User: The target is the cytoskeleton-binding toxin CbtA from Escherichia coli: MKTLPVLPGQAASSRPSPVEIWQILLSRLLDQHYGLTLNDTPFADERVIEQHIEAGISLCDAVNFLVEKYALVRTDQPGFSACTRSQLINSIDILRARRATGLMTRDNYRTVNNITLGKYPEAK

The starting antibody Fv, numbered sequentially along each chain, is: VH: QITLKESGPTLVKPTQTLTLTCTFSGFSLTTPDIGVSWIRQPPGKALEWLASIWSDDDIDYNPSLKSRLTVTKDTSKNQVVLTMTNMDPVDTATYYCARAYIYKFDYWGQGTLVTVSS VL: DIQMTQSPSSLSTSVGDRVTITCRASQDIDFAIAWYQQKPGKAPKLLIYDAISLQSGVASRFSGSGSGTDFTFTISSLQPEDVATYFCQQLNSNPTTFGQGTKLEIK

The predicted pose of the binder on its target:
């Protein structure tokens, strides 16, 4: 079990685990774009998330697999239309989710980049 | 009105040590997630990142130059100091300091040309 | 190290034209790219960060797009004051690296 020292002006949980990063971002992306929760998907199970991370699957691909498998339709922003191919997410959607959830800080920026791209630092 | 300014010698002989100071105003290295980076630009060539020193005291060095670089900060004076050892004519460049986030360098000093010549 | 390959190396076009400059990263950098303008004898000025985000105080004719390895910087309608060299930078991993630049001139 590893705890980080708390510095003045910093949140106590500034370095989330890879599984926590997926939980935070999946929750945000599913809610923002599809009106769903983690519990509506297989990613409610942390073991499923761990398997995806270990397999080097990008977060974008994981969400888009759900979109395709379950024929999900985006519910966000009225300006989107079928001709804009708005059903899938892309890296810019991930950027916006990271901003909204505080995953763009000095402590987490690169770790989150690697995990969302499927580039786990230690090869497995 | 964020500003940064590089100061130090403009002429250095081969093998000597270069010391440059970045003095900045309009922000403090006590702000979370912020740092100061050193970047150089040889005449007519691409920019090359040298090092970053962060508000949390962490320091990143360009691996290709790490053995020659030291960066320190004095938060109370709003200064960051770059030291580069064993200077060579190929190190002739304009040296910049910039305010840094992990995802952008948003304010740059005017730069100082350092010539390394016998 | 991640190489940033920028094209074209130079470009000459007319006031009011649309300008497009590209950068290709040697590895996937997601959206971790910034774009800078540098005029002769001056420091770089940040225009775009995180691939698409306009820096505060930068004119809206400047924009960025792309993700992964292929990125585009666009000036929607070229102005006389836009004569400069433009650089991209990847900030995904250290060492952060820069493109060689595109020199933009007006015919």
């Amino acid at each position: 079990m590893k705890t980080l020292p708390v510095l003045p002006g910093q949140a106590a949980s500034s370095r989330p685990s890879p599984v926590e990063i997926w939980q935070i971002l999946l929750s945000r992306l599913l809610d923002q774009h599809y009106g769903l929760t983690l519990n509506d998907t297989p990613f409610a199970d942390e073991r499923v998330i761990e398997q995806h991370i270990e397999a080097g699957i990008s977060l974008c691909d994981a969400v888009n697999f759900l979109v395709e498998k379950y024929a999900l339709v985006r519910t966000d922003q009225p300006g989107f239309s079928a001709c804009t191919r708005s059903q899938l997410i892309n890296s810019i959607d991930i950027l916006r989710a990271r901003r909204a959830t505080g995953l763009m800080t000095r402590d987490n920026y690169r770790t989150v980049n690697n995990i969302t791209l499927g580039k786990y630092p230690e090869a497995k | 009105q964020i500003t940064l300014k590089e100061s130090g010698p403009t002429l250095v002989k081969p093998t000597q040590t270069l010391t440059l100071t970045c003095t900045f105003s309009g922000f403090s290295l006590t702000t979370p997630d912020i740092g100061v980076s050193w970047i150089r630009q040889p005449p007519g060539k691409a920019l090359e990142w040298l090092a970053s020193i962060w508000s949390d005291d962490d320091i990143d060095y360009n691996p290709s130059l790490k053995s020659r670089l030291t960066v320190t900060k004095d938060t109370s004076k709003n200064q960051v100091v770059l030291t580069m050892t064993n200077m060579d004519p190929v190190d002739t460049a304009t040296y910049y300091c910039a305010r840094a986030y992990i995802y952008k360098f948003d304010y740059w000093g005017q730069g100082t040309l350092v010539t390394v010549s016998s | 190290d991640i190489q940033m390959t920028q094209s074209p190396s130079s470009l000459s076009t007319s006031v009011g034209d649309r300008v497009t400059i590209t950068c290709r990263a040697s590895q996937d950098i997601d959206f971790a790219i910034a774009w800078y303008q540098q005029k002769p004898g001056k420091a770089p000025k940040l225009l775009i960060y995180d691939a698409i985000s306009l820096q505060s105080g930068v004119a809206s004719r400047f924009s960025g797009s792309g993700s992964g390895t292929d990125f585009t910087f666009t000036i929607s309608s070229l102005q006389p004051e836009d004569v400069a060299t433009y650089f991209c930078q990847q900030l995904n991993s250290n060492p952060t690296t820069f493109g060689q630049g595109t020199k933009l001139e007006i015919k």

Reply: All structures and outcomes here are computed rather than measured, with each effect read from a comparison of predicted interface scores.

User: What does H:Ile102Glu, in the heavy chain's CDR-H3, do?

Reply: It is probably harmful by the prediction, so the starting design remains the running best. H:Ile102 rests against the target's Tyr109 and Arg110, whereas the glutamate variant cannot be placed reliably. An acid near an arginine might look attractive, but this spot may need a side chain that can lie against an aromatic ring without burying a charge.

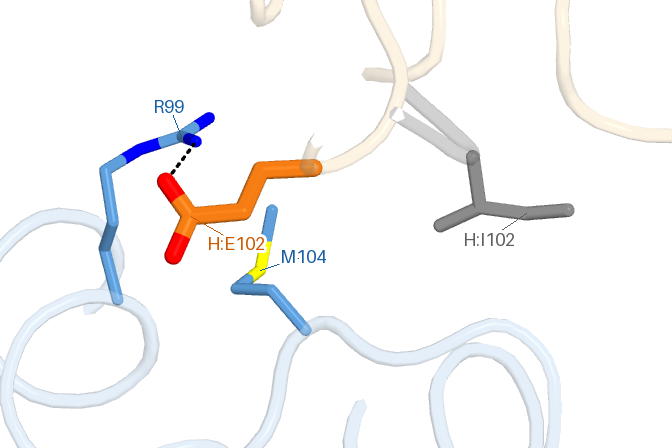
H:Ile102Glu is shown with the old binder laid onto the new pose, the old side chain in gray, the new one in orange, and target Arg99 and Met104 in blue. Dashes in these pictures mark polar contacts in a single prediction; some don't hold up in repeat predictions, and the text doesn't count them.

User: What about L:Asp28Trp, in the light chain's CDR-L1?

Reply: The score is essentially unchanged, and the substitution is not kept. L:Asp28 only grazes the target's Leu117 and Lys119. With tryptophan the pose is uncertain, so there is no evidence that the large ring finds anything to grip.

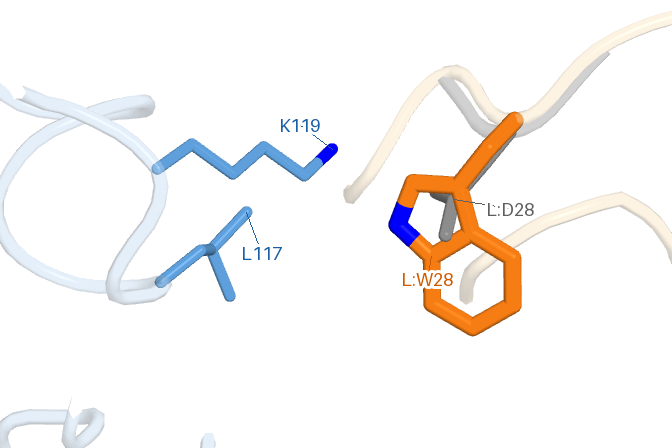
L:Asp28Trp is shown near target Leu117 and Lys119, with the old binder laid onto the new pose.

User: How does L:Phe31Val, in the same loop, fare?

Reply: It is predicted to be harmless but brings no gain, so the running best stays. The phenylalanine lies against the target's Leu95, Arg98 and Met104, while the smaller valine reaches only Leu95. The ring's extra contacts apparently contribute little on balance.

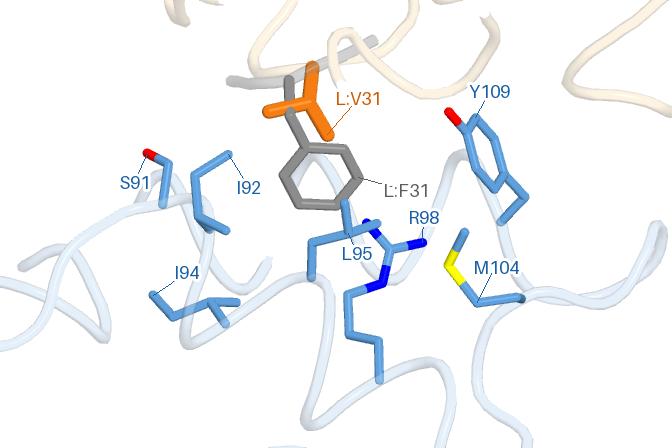
L:Phe31Val is shown with target residues including Leu95, Arg98 and Met104.

User: And H:Trp54Tyr, in CDR-H2?

Reply: This variant is inferior by the score and is set aside. H:Trp54 packs against the target's Arg106, and with tyrosine no dependable pose emerges. The broad indole ring is generally a good partner for arginine, and a smaller aromatic ring may be unable to replace it here.

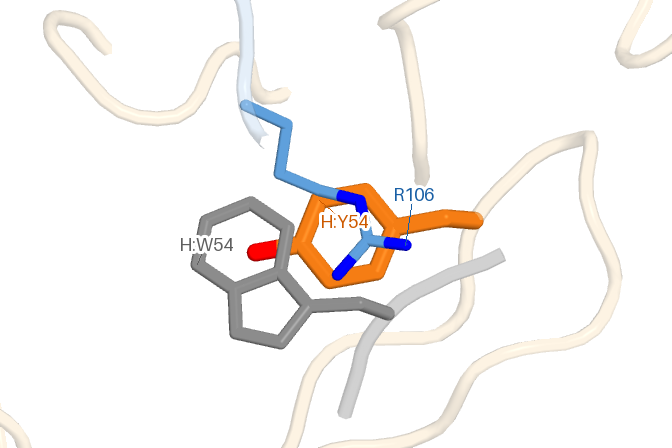
H:Trp54Tyr is shown beside target Arg106.

User: Back in CDR-H3, what happens with H:Ile102Phe?

Reply: It is computed to be unfavorable, so isoleucine stays. Its contacts with the target's Tyr109 and Arg110 give way to an uncertain pose. Since phenylalanine is also hydrophobic, that property alone seems insufficient. Together with the glutamate result, this suggests a preference for a compact, uncharged side chain.

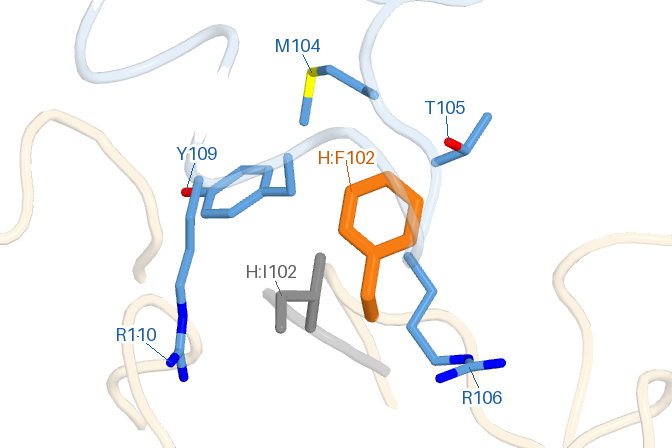
H:Ile102Phe is shown with target residues including Arg106, Tyr109 and Arg110.

User: Suppose L:Phe31Val is combined with L:Ser93Glu, in CDR-L3?

Reply: The pair is superior by the score, and both substitutions enter the running best. L:Val31 gives up the ring's packing and only brushes the target's Leu95 and Tyr109. L:Glu93, like the serine before it, has marginal contact with the target's Arg110. Elsewhere, L:Asp30 now packs against the target's Asn113, and L:Asn92 gains a hydrogen bond to its Asn114.

Valine alone makes no difference, which points to the glutamate or to the combination. Attraction between the acid and Arg110 is plausible, although no salt bridge appears.

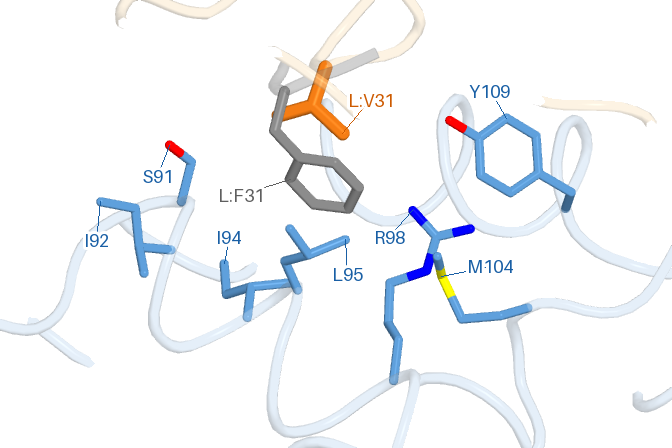
L:Phe31Val is shown with target residues including Leu95, Arg98, Met104 and Tyr109.

User: What comes of H:Ile102Thr together with L:Asn92Phe, in CDR-L3?

Reply: This step is computed to be neutral, and neither substitution is carried forward. In the running best, H:Ile102 touches the target's Arg106, Tyr109 and Arg110, and the similarly branched threonine retains the first two. L:Asn92 hydrogen-bonds to the target's Asn113 and Asn114 and, through its backbone, to Arg110. Phenylalanine trades these bonds for packing against Asn113 and Leu117.

Other contacts shift too: L:Asp30 gains a hydrogen bond to the target's Ser91, for example, while L:Ala32 leaves its Tyr109. Gains and losses may cancel, but the separate effects of the two substitutions are unknown.

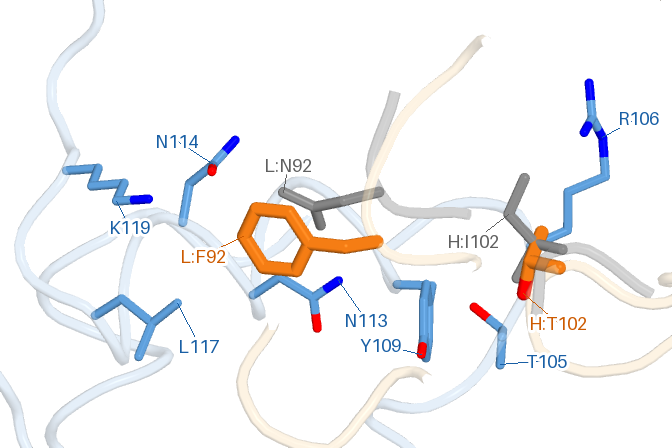
L:Asn92Phe and H:Ile102Thr are shown with target residues including Arg106, Tyr109, Asn113 and Leu117.

User: What does L:Asp30Ser do in CDR-L1?

Reply: It is predicted to be very helpful and joins the running best. The aspartate forms a salt bridge with the target's Arg98 and lies against Asn113 and Leu117, while serine keeps only the Leu117 contact. Across the interface, H:Tyr103 gains packing against the target's Arg106 and a hydrogen bond to that residue's backbone, and H:Ile102 exchanges the target's Arg110 for Thr105.

A salt bridge, then, is not always worth keeping. A small neutral residue may sit more comfortably beside leucine than a charged one does, letting CDR-H3 settle into a better position.

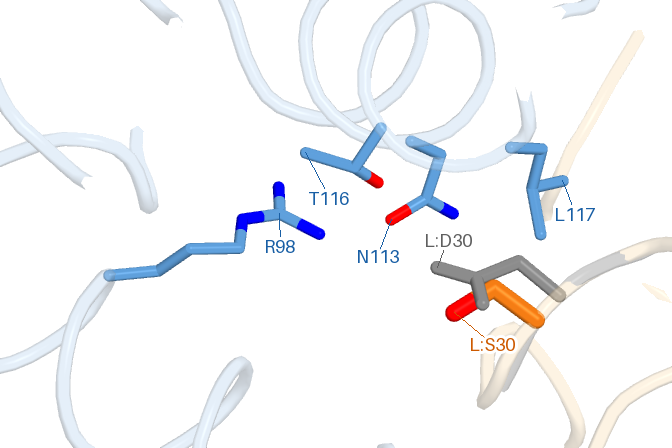
L:Asp30Ser is shown with target Arg98, Asn113, Thr116 and Leu117.

User: And L:Leu91Ile, in CDR-L3?

Reply: By the score it is slightly superior, so it is kept. Both residues lean on the target's Tyr109 and use their backbone to hydrogen-bond to its Arg110. Branching closer to the backbone might refine the fit, but the unchanged contacts do not explain the gain.

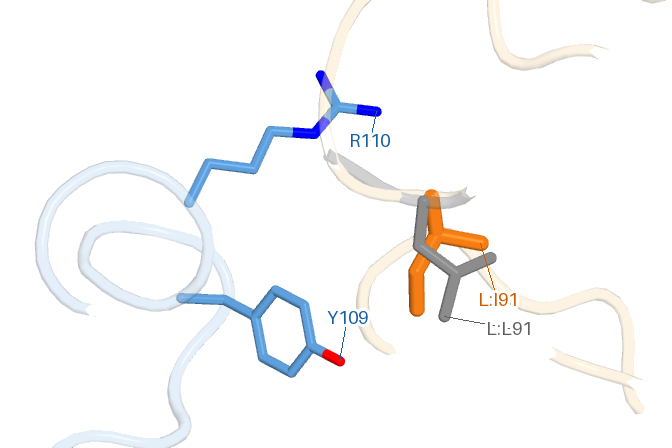
L:Leu91Ile is shown beside target Tyr109 and Arg110.

User: How does H:Asp33Glu, in CDR-H1, turn out?

Reply: It is predicted to be harmful, and aspartate stays. H:Asp33 nestles against the target's Thr105 and Arg106 and hydrogen-bonds to the Arg106 backbone. Glutamate keeps that bond and the Thr105 contact but loses the packing against Arg106. L:Ala32 also parts from the target's Tyr109, and L:Asn92 loses its backbone bond to Arg110, though H:Asp60 gains a salt bridge to the target's Lys124. With the charge unchanged, the extra length is the likely problem.

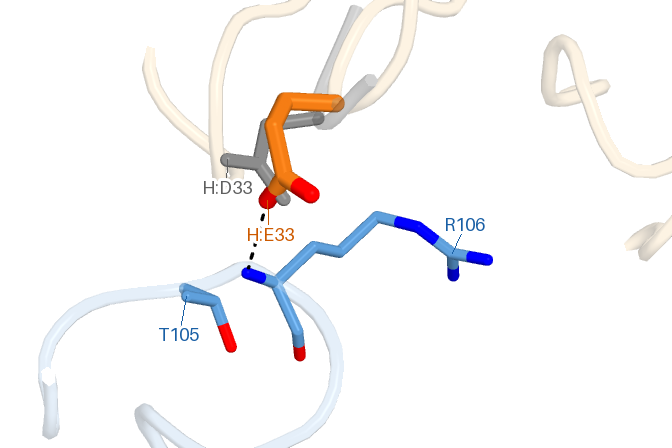
H:Asp33Glu is shown beside target Thr105 and Arg106.

User: What about L:Asn92His?

Reply: The computed effect is negligible, so the running best keeps asparagine. Histidine preserves the hydrogen bonds to the target's Arg110, Asn113 and Asn114 and adds packing against both asparagines. Meanwhile, L:Asp28 loses its backbone bond to the target's Lys119, and H:Lys66 comes near the like-charged target Lys124. Histidine can both donate and accept hydrogen bonds, which may let it fill the same role.

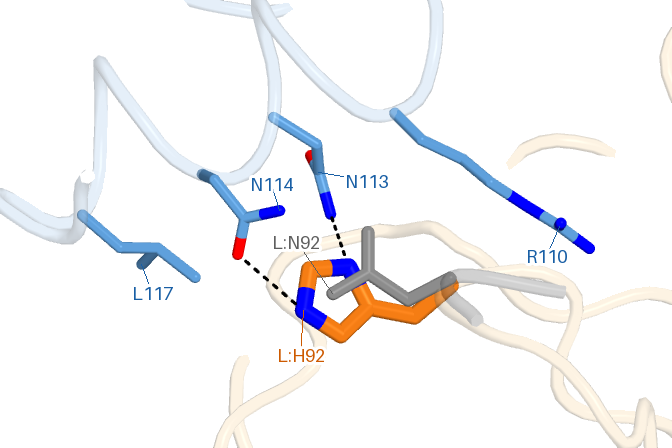
L:Asn92His is shown with target Arg110, Asn113, Asn114 and Leu117.

User: What follows from L:Ser53Thr, in CDR-L2?

Reply: It is level with the running best by the score and is not adopted. Either side chain hydrogen-bonds to the target's Arg99, so the added methyl group seems to be tolerated. New CDR-H2 contacts with the target's Met1 and Lys2 bring no net benefit, and L:Asn92 loses its backbone bond to the target's Arg110.

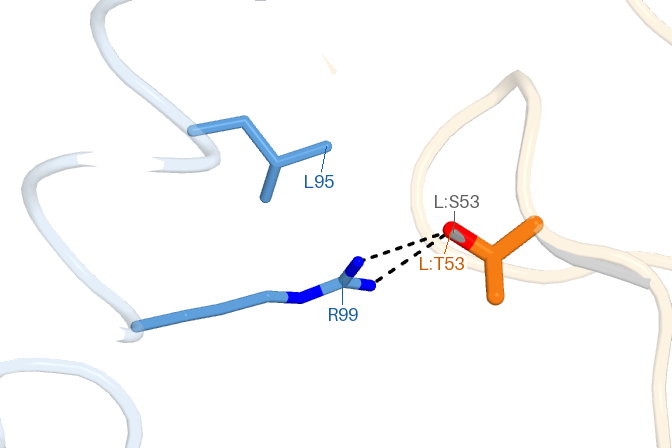
L:Ser53Thr is shown near target Leu95 and Arg99, with the old binder laid onto the new pose.

User: And H:Tyr103Thr, in CDR-H3?

Reply: This substitution is computed to be unfavorable and is dropped. The tyrosine spans the target's Arg106, Tyr109 and Arg110 and hydrogen-bonds to the Arg106 backbone, whereas threonine touches only Tyr109. The L:Ala32 packing and the L:Asn92 backbone bond are lost as well, and a new salt bridge from H:Asp60 to the target's Arg106 does not compensate. Threonine has a hydroxyl but presumably lacks the ring's reach and surface.

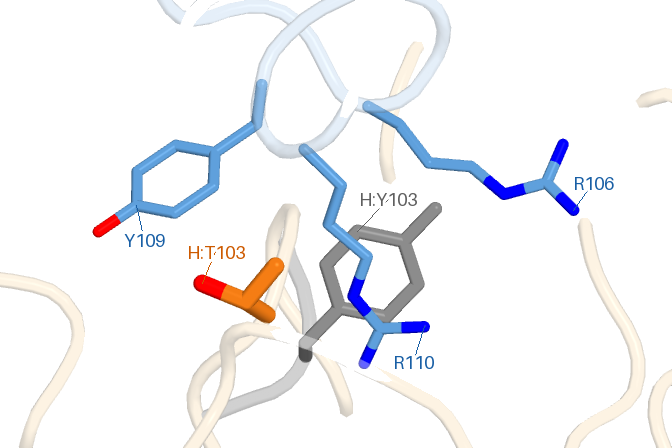
H:Tyr103Thr is shown with target Arg106, Tyr109 and Arg110.

User: What happens with L:Ile91Leu and L:Glu93Ser, which restore the starting CDR-L3?

Reply: The result is far inferior by the score, so neither is kept. L:Leu91 holds the backbone bond to the target's Arg110 but loses the packing against Tyr109, and L:Ser93 skims Arg110 just as the glutamate does. H:Tyr103 loses its hold on the target's Arg106, and H:Ile102 shifts from Thr105 back to Arg110, although L:Asp28 gains a salt bridge to the target's Lys119.

Leucine and isoleucine differ only slightly when L:Glu93 is present, so losing the glutamate probably accounts for much of the drop. Its own contacts do not show why, and it may act through longer-range charge attraction or loop positioning.

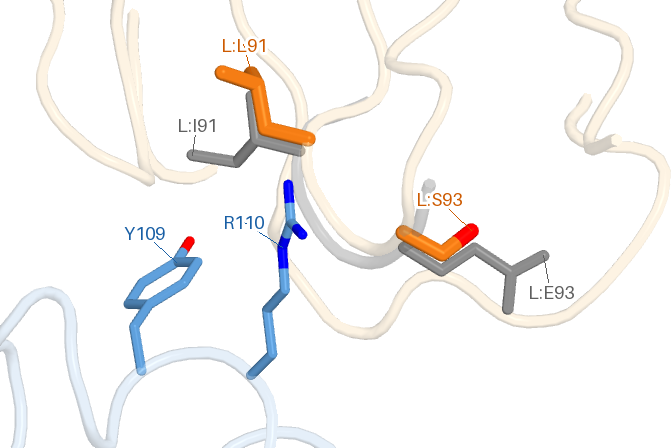
L:Ile91Leu and L:Glu93Ser are shown beside target Tyr109 and Arg110.

User: Which design is best overall?

Reply: The one carrying L:Asp30Ser, L:Phe31Val, L:Leu91Ile and L:Ser93Glu is far superior to the start by the score, and its interface is predicted with confidence.

Its sequence is: VH: QITLKESGPTLVKPTQTLTLTCTFSGFSLTTPDIGVSWIRQPPGKALEWLASIWSDDDIDYNPSLKSRLTVTKDTSKNQVVLTMTNMDPVDTATYYCARAYIYKFDYWGQGTLVTVSS VL: DIQMTQSPSSLSTSVGDRVTITCRASQDISVAIAWYQQKPGKAPKLLIYDAISLQSGVASRFSGSGSGTDFTFTISSLQPEDVATYFCQQINENPTTFGQGTKLEIK

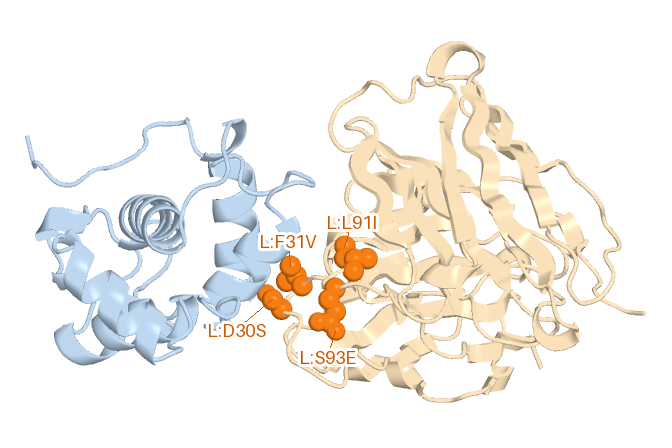
The whole final complex is shown with the target in pale blue, the binder in pale orange, and the side chains that differ from the start as orange spheres.

User: What does this target want from a binder?

Reply: The predictions favor surrounding the target's Arg106 with aromatic rings and short acids: H:Trp54 and H:Tyr103 for packing, H:Asp33 at its backbone, and H:Asp56 and H:Asp58 for salt bridges. Against the target's Tyr109 they favor compact, branched side chains at H:102 and L:91. A polar residue at L:92 bonds to the target's Asn113 and Asn114, although it is not shown to be essential. L:Asp50 and a hydroxyl at L:53 engage the target's Arg99, while L:Ile52 covers its Ile92 and Leu95.

The clearest predicted gains come with a small neutral residue at L:30 and with glutamate at L:93, the latter seen only alongside L:Val31. The predictions argue against shrinking the rings at H:54 or H:103, lengthening the acid at H:33, and placing phenylalanine, or probably glutamate, at H:102.